Interviewer: The target is the bacterial LexA repressor: MGYYDSVYSEELPHRAISLYMYLKERTDKKGQCFPAMSTIAEELNLSRRTIQRAVADLEKAGFIKTEQRFRRKGGKSSLLYTILK

The starting antibody Fv is: VH: QVQLPESGPRLVKPSETLSLTCSVSGESITTKYVAWTWIRQHPGKGLEWIGNILSDGKTYYSPSLKTRLTISIDTSKNQFYLRLNSATAADTAVYYCARAGGSFGGLPKYGPAMGVWGQGTTVTVSS VL: DIVMTQSPLSLPVTPGEPASISCRSSQSLQNKHDENSLDWYLQKPGQSPQLLIYLAIYRFSGVPDRFSGSGSGTYFTLKISRVEAEDVGVYYCMQKLKLPPTFGQGTKVEIK

Backbone model:
Amino acid sequence: MGYYDSVYSEELPHRAISLYMYLKERTDKKGQCFPAMSTIAEELNLSRRTIQRAVADLEKAGFIKTEQRFRRKGGKSSLLYTILK
Amino acid sequence: QVQLPESGPRLVKPSETLSLTCSVSGESITTKYVAWTWIRQHPGKGLEWIGNILSDGKTYYSPSLKTRLTISIDTSKNQFYLRLNSATAADTAVYYCARAGGSFGGLPKYGPAMGVWGQGTTVTVSS
Amino acid sequence: DIVMTQSPLSLPVTPGEPASISCRSSQSLQNKHDENSLDWYLQKPGQSPQLLIYLAIYRFSGVPDRFSGSGSGTYFTLKISRVEAEDVGVYYCMQKLKLPPTFGQGTKVEIK
């Protein structure tokens, strides 16, 4: 409840609020999760472009950061999301 | 689970004040970014937004009703109220209270609108 | 005030078939974030209104996926992919871009 006060005070678009709530529900004790972009888009019923815009909205406002992860064999994996606020 | 029963007199005489109470359960009425809202529906007609109040006491009113309208909040009872002065037959309607989440400046601009409604109460203004 | 106009006003339907309702606003409902400030409600007979779709495209919690919303700017559509008997009632669009929020006149959906 209290952590949503900062999200609303920034007047973020709903796509960003939806993504933030999605990520918060899935984070570990370190505030981290790594759902695939396609999984997020499907579960939120939003386009990948909309999810990408939501990620940018949250990063710009300082609510999350993302880091590219790599498979053991070197290919790109899903992003690591860290909740900052 | 949030519930919003409305209560108050069902018959109001012309020129008297129409007064209704919305009792909020399942959530504190002090929740930030929630607009506690009144809406009415005239017989056989559609929906009309009346106004709302936020937890800080800020109110927003329909321009057509503003001069007769007061919406207030009592946090100790977890209730909010509608008072409409100088009632006329044109005020006969079903009155609903509703919870509007994600509200800024009296509008749920960036979030769900009215996701929870009361059951409605019919008020008749007649002599 | 922003005027909301719905079409049709009466929509007889056959269960199992698709249905579509449109809503037109007197001015654009697109906000600064490119989201549209348009919600859809259903009022079933004898019941209070219930939220179906908000911000034109988002399905509210508990609403079946046969309901979908689309559109932007001044023209919006609510679609029911396969109508069920429980879907009867009056459908309202509502704009929430500017005070006062305003509703369309309603579309009555009933079984043929």

Designer: Every structure here is computed, and each gain or loss in binding reflects how a prediction model rates the variant's interface, not a measurement.

Interviewer: Numbering each chain sequentially, what does VL Asp34Phe/Leu55Gly do?

Designer: Predicted affinity falls, so the starting design stays the incumbent. VL Asp34 forms a salt bridge with target Arg53, and VL Leu55 rests against target His14. The variant has no reliable pose, but losing both the charge and the packing side chain plausibly hurts.

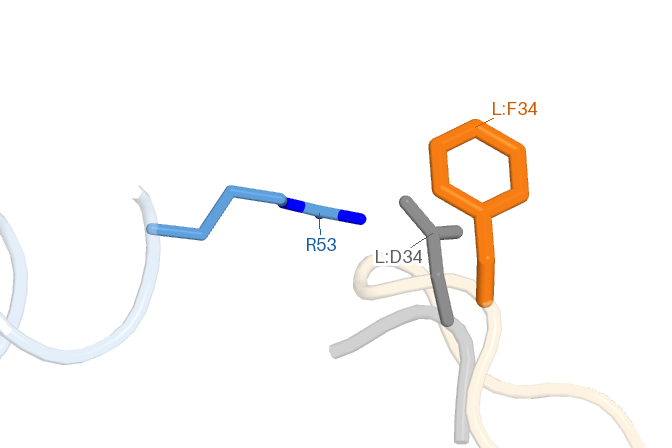
VL Asp34Phe is overlaid on the earlier pose near target Arg53, with the old side chain gray, the new orange and the target blue. The close-ups each come from a single predicted structure, whose polar contacts are dashed; the text follows the consensus of the predictions, so the two can differ.

Interviewer: What about VL His33Asp/Glu35Phe?

Designer: It comes out behind in the prediction. The original CDR-L1 residues hydrogen-bond to the target backbone at Glu11, His14 and Arg15, and both touch target Pro13. The new placement is uncertain, though phenylalanine's side chain cannot replace glutamate's hydrogen bonds.

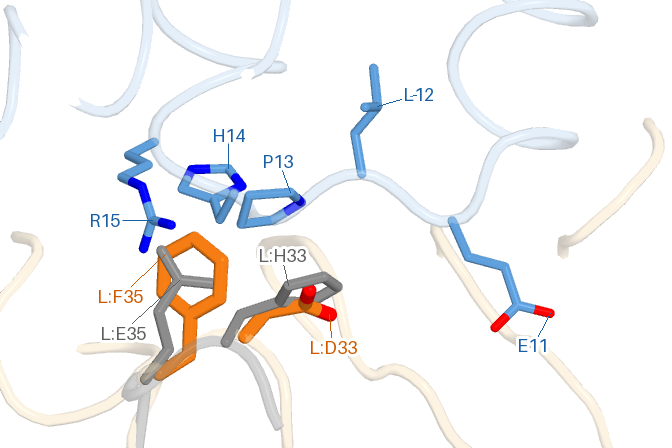
VL His33Asp/Glu35Phe is overlaid on the earlier pose beside target Glu11 through Arg15.

Interviewer: And VH Phe104Tyr/Tyr110Asn, in CDR-H3?

Designer: Predicted affinity rises, making this the incumbent. VH Tyr104 keeps the contact with target Glu11, and now meets target Tyr8 and hydrogen-bonds to its backbone. VH Asn110 trades packing against Glu11 for a bond to the target's Leu12 backbone, while VH Lys109 gains a salt bridge to Glu11. The added polar contacts probably help, but neither change can be credited alone.

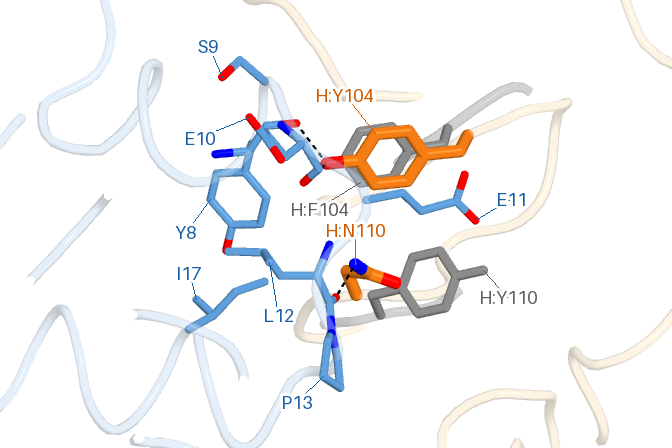
VH Phe104Tyr/Tyr110Asn appears with target Tyr8 through Pro13 and Ile17.

Interviewer: How does VH Tyr33Arg/VL Tyr58Val fare?

Designer: It is predicted to impair binding. VH Arg33 adds a hydrogen bond to the target's Asp5 backbone, but the shorter VL Val58 no longer reaches target Leu46. The VH Lys109 salt bridge also goes, as does a backbone bond from VH Asn110 to target His14.

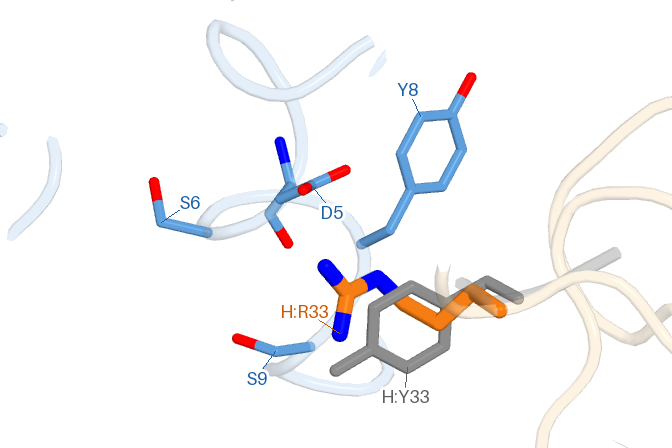
VH Tyr33Arg is shown with target Asp5, Ser6, Tyr8 and Ser9.

Interviewer: What happens with VH Tyr104Asp/VL Leu55Asn?

Designer: Predicted affinity falls sharply. There is no trustworthy pose to inspect, but smaller polar side chains may forfeit the packing against target Tyr8, Glu11 and His14.

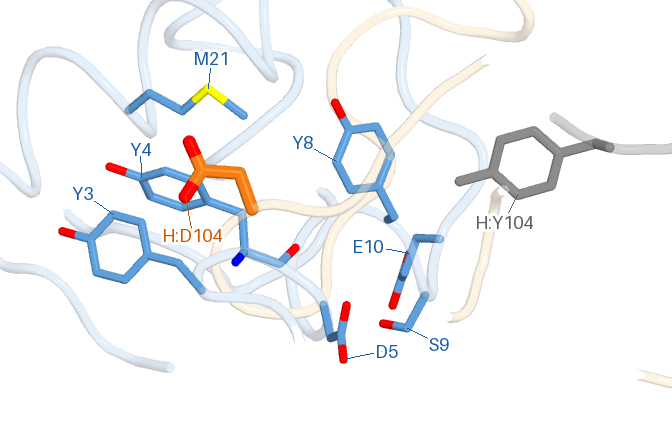
VH Tyr104Asp is overlaid on the earlier pose near target Tyr8, Ser9 and Glu10.

Interviewer: And VH Tyr104Phe/VL Tyr58Phe?

Designer: Removing both hydroxyls comes out behind in the prediction. The binder shifts, and VL Phe58 still lies against target His14 and Leu46. VH Phe104, however, loses the bond to target Tyr8 and only grazes target Ile17, and the VH Lys109 salt bridge breaks.

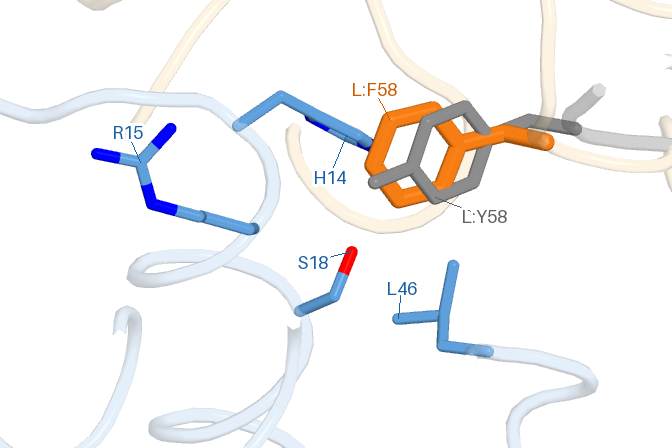
VL Tyr58Phe appears with target His14, Arg15, Ser18 and Leu46.

Interviewer: What of VH Gly111Leu/VL Glu35Tyr?

Designer: It is predicted to impair binding severely. VH Gly111 sits just beside target His14, and VL Glu35 bonds to the backbone there. Bulkier residues could crowd that spot and break those bonds, although the variant cannot be placed with confidence.

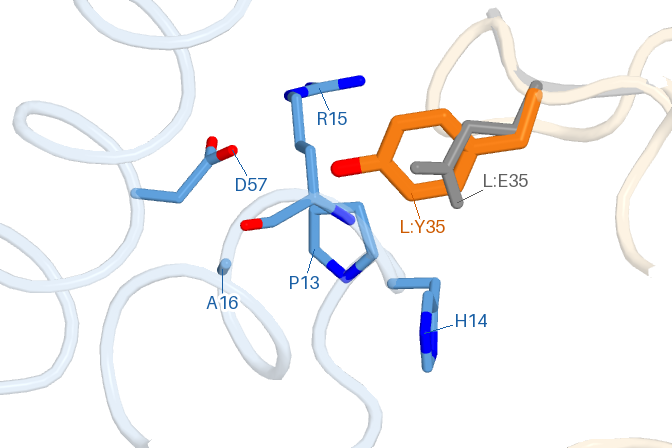
VL Glu35Tyr is overlaid on the earlier pose near target Pro13, His14 and Arg15.

Interviewer: How about VH Tyr104Pro/VL His33Tyr?

Designer: Predicted affinity falls. In an altered pose, VH Pro104 gives up the contacts with target Tyr8 and Glu11. VL Tyr33 still meets target Pro13 but lacks histidine's bond to the Glu11 backbone, and the VH Lys109 salt bridge is lost.

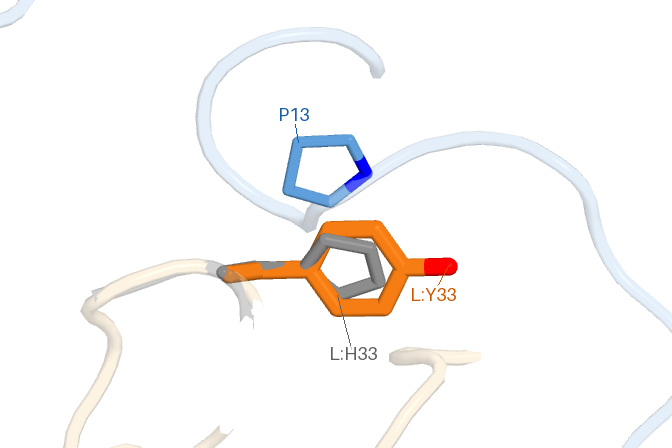
VL His33Tyr is shown by target Pro13, with the old binder overlaid on the new pose.

Interviewer: And VH Tyr104Met/Pro112Gly?

Designer: This comes out ahead in the prediction and becomes the incumbent. The binder repositions, with VH Met104 against target Met21 and the VH Gly112 backbone bonding to target Tyr8. VH Asn52 and Tyr60 engage target Tyr3, and VH Leu54 meets target Val7. These gains apparently outweigh losses that include the VH Lys109 salt bridge and the VH Asn110 bond to target Leu12. A more flexible loop may permit the move.

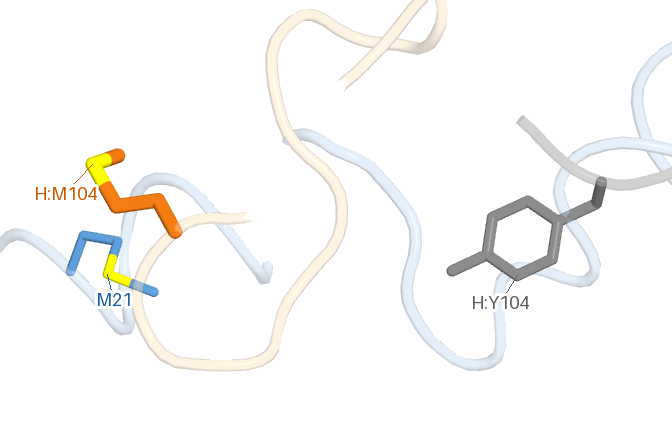
VH Tyr104Met is shown by target Met21, with the old binder overlaid on the new pose.

Interviewer: What does VH Tyr33Met/VL Tyr54Arg do?

Designer: Predicted affinity falls steeply. VH Tyr33 now only brushes target Tyr8, whereas the framework residue VL Tyr54 both packs against and hydrogen-bonds to target His14. Losing that pairing is a plausible cause, but no dependable pose confirms it and the changes are not separated.

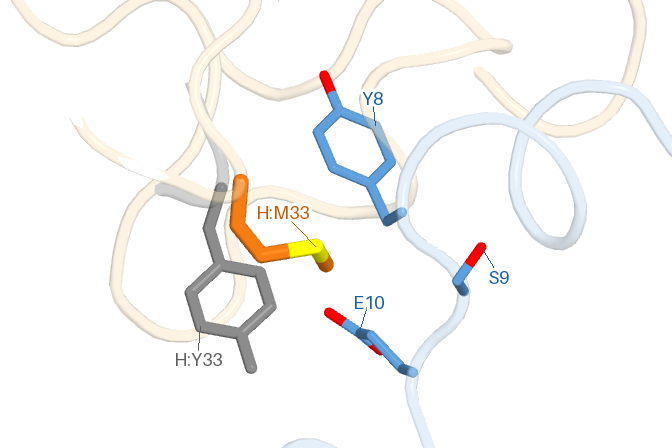
VH Tyr33Met is overlaid on the earlier pose near target Tyr8, Ser9 and Glu10.

Interviewer: And VL Asp34Gln/Leu99Met?

Designer: Predicted affinity is about level, so the incumbent stays. VL Gln34 loses the salt bridge to target Arg53, while VL Met99 preserves contact with target Tyr3 and VH Trp49 joins in. The bridge may be dispensable, or its loss may be offset.

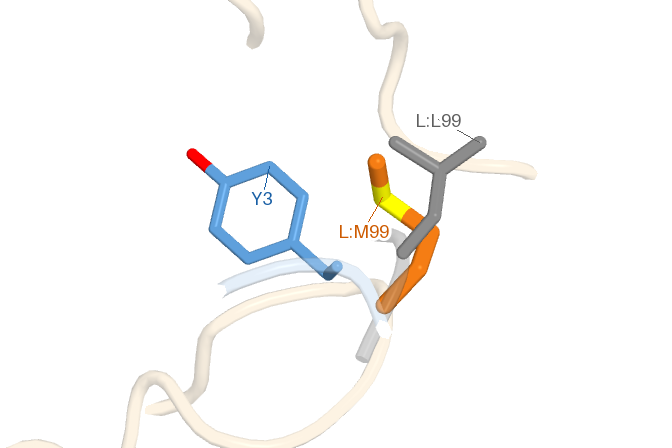
VL Leu99Met appears beside target Tyr3.

Interviewer: How does VH Ala35Ile/Tyr60Phe fare?

Designer: It is predicted to improve binding and takes over as the incumbent. Where alanine hardly reaches target Tyr8, VH Ile35 packs against both Val7 and Tyr8, suggesting it fills spare room. VH Phe60 keeps target Tyr3 and Val7 and adds Ser6. Among other rearrangements, VL Asn31 gains a hydrogen bond to target Tyr4, and VL Lys32 a salt bridge to target Asp5.

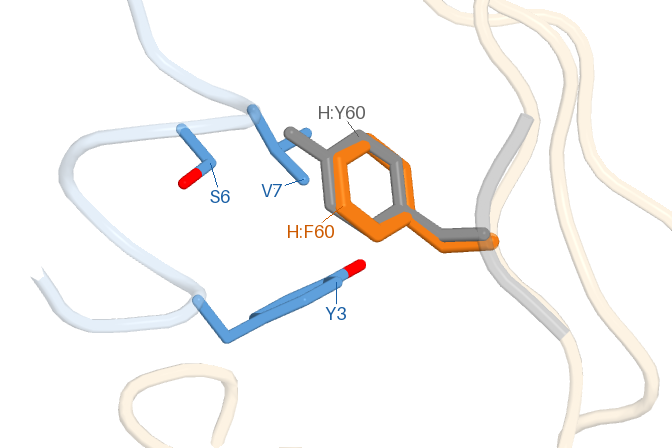
VH Tyr60Phe is shown with target Tyr3, Ser6 and Val7.

Interviewer: What about VH Tyr33Arg/VL Leu97Phe?

Designer: It comes out behind in the prediction. VH Arg33 makes only glancing contacts. In CDR-L3, VL Phe97 loses leucine's packing against target Tyr4, and its backbone bond moves from Tyr4 to Tyr3. The VL Asn31 hydrogen bond and VL Lys32 salt bridge disappear too.

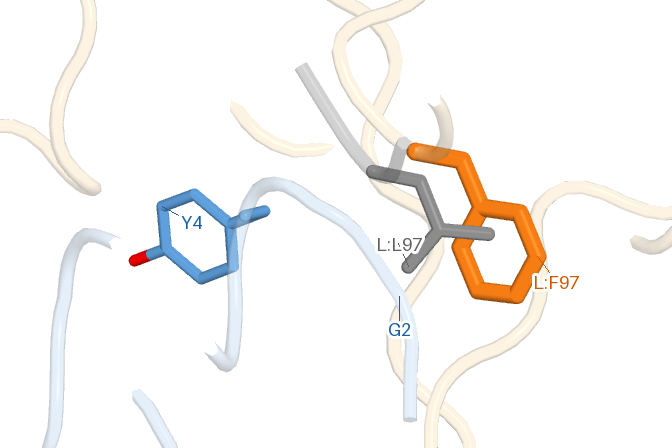
VL Leu97Phe appears with target Gly2 and Tyr4.

Interviewer: And VH Gly112Ser/VL Leu97Asp?

Designer: Predicted affinity falls a long way. VL Asp97 also stops packing against target Tyr4, which VH Ser112 merely skims. VH Leu107 and Pro108 lose target Met21 and Ile17 respectively, suggesting the disturbance extends along CDR-H3.

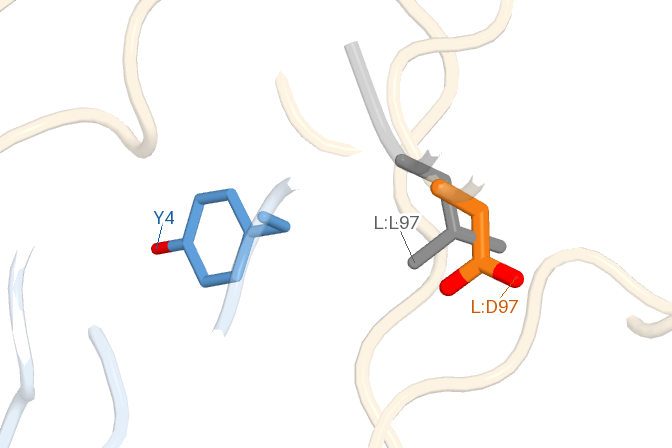
VL Leu97Asp is shown beside target Tyr4.

Interviewer: What happens with VH Gly111Ala/VL Tyr58Ile?

Designer: The pair is predicted to impair binding. VL Ile58 keeps target His14 but loses Leu46, as valine does, so spanning both may take a ring. VH Ala111 makes only faint contacts, and hydrogen bonds from VL Asn31 and His33 to target Tyr4 and Glu10 vanish.

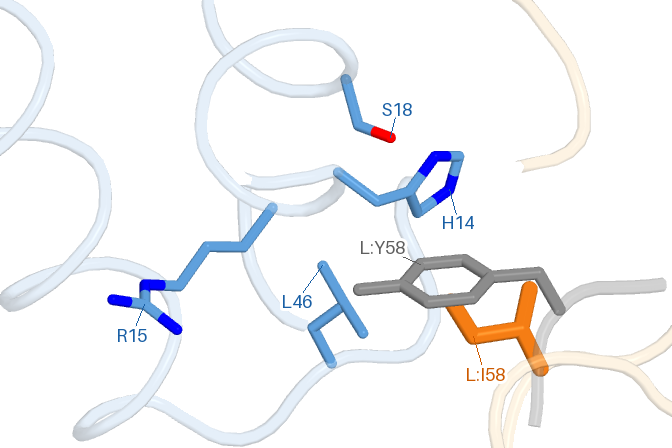
VL Tyr58Ile appears with target His14, Arg15, Ser18 and Leu46.

Interviewer: Which design is best overall?

Designer: The one carrying VH Ala35Ile/Tyr60Phe/Phe104Met/Tyr110Asn/Pro112Gly, with VL unchanged. It comes out far ahead of the start in the prediction, with moderate confidence in its interface: VH: QVQLPESGPRLVKPSETLSLTCSVSGESITTKYVIWTWIRQHPGKGLEWIGNILSDGKTFYSPSLKTRLTISIDTSKNQFYLRLNSATAADTAVYYCARAGGSMGGLPKNGGAMGVWGQGTTVTVSS VL: DIVMTQSPLSLPVTPGEPASISCRSSQSLQNKHDENSLDWYLQKPGQSPQLLIYLAIYRFSGVPDRFSGSGSGTYFTLKISRVEAEDVGVYYCMQKLKLPPTFGQGTKVEIK

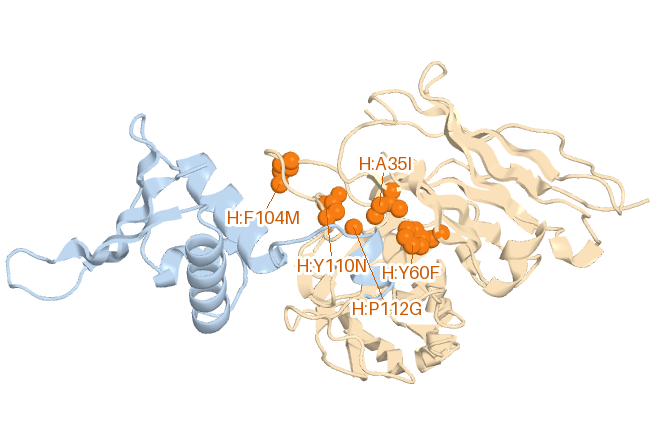
The whole complex shows the target in pale blue, the binder in pale orange and the changed side chains as orange spheres.

Interviewer: What does this target want from a binder?

Designer: The predictions favor hydrophobic cover over target Tyr3 through Tyr8, from VH Ile35, VH Phe60 and VL Leu97, flanked by polar contacts from VL Asn31 and Lys32. They also favor nonpolar VH Met104, Leu107 and Pro108 around target Ile17 and Met21, alongside VH Asn110 and glycines at VH 111 and 112. Around target His14, they favor hydrogen bonding from VL His33, Glu35 and Tyr54, packing from VL Leu55, and an aromatic ring at VL 58 that reaches target Leu46.

They disfavor enlarging those glycines, putting phenylalanine or tyrosine at VL 35, shortening VL 58, and replacing packing residues with charged ones. Because every change comes paired with another, each single-position preference remains an inference.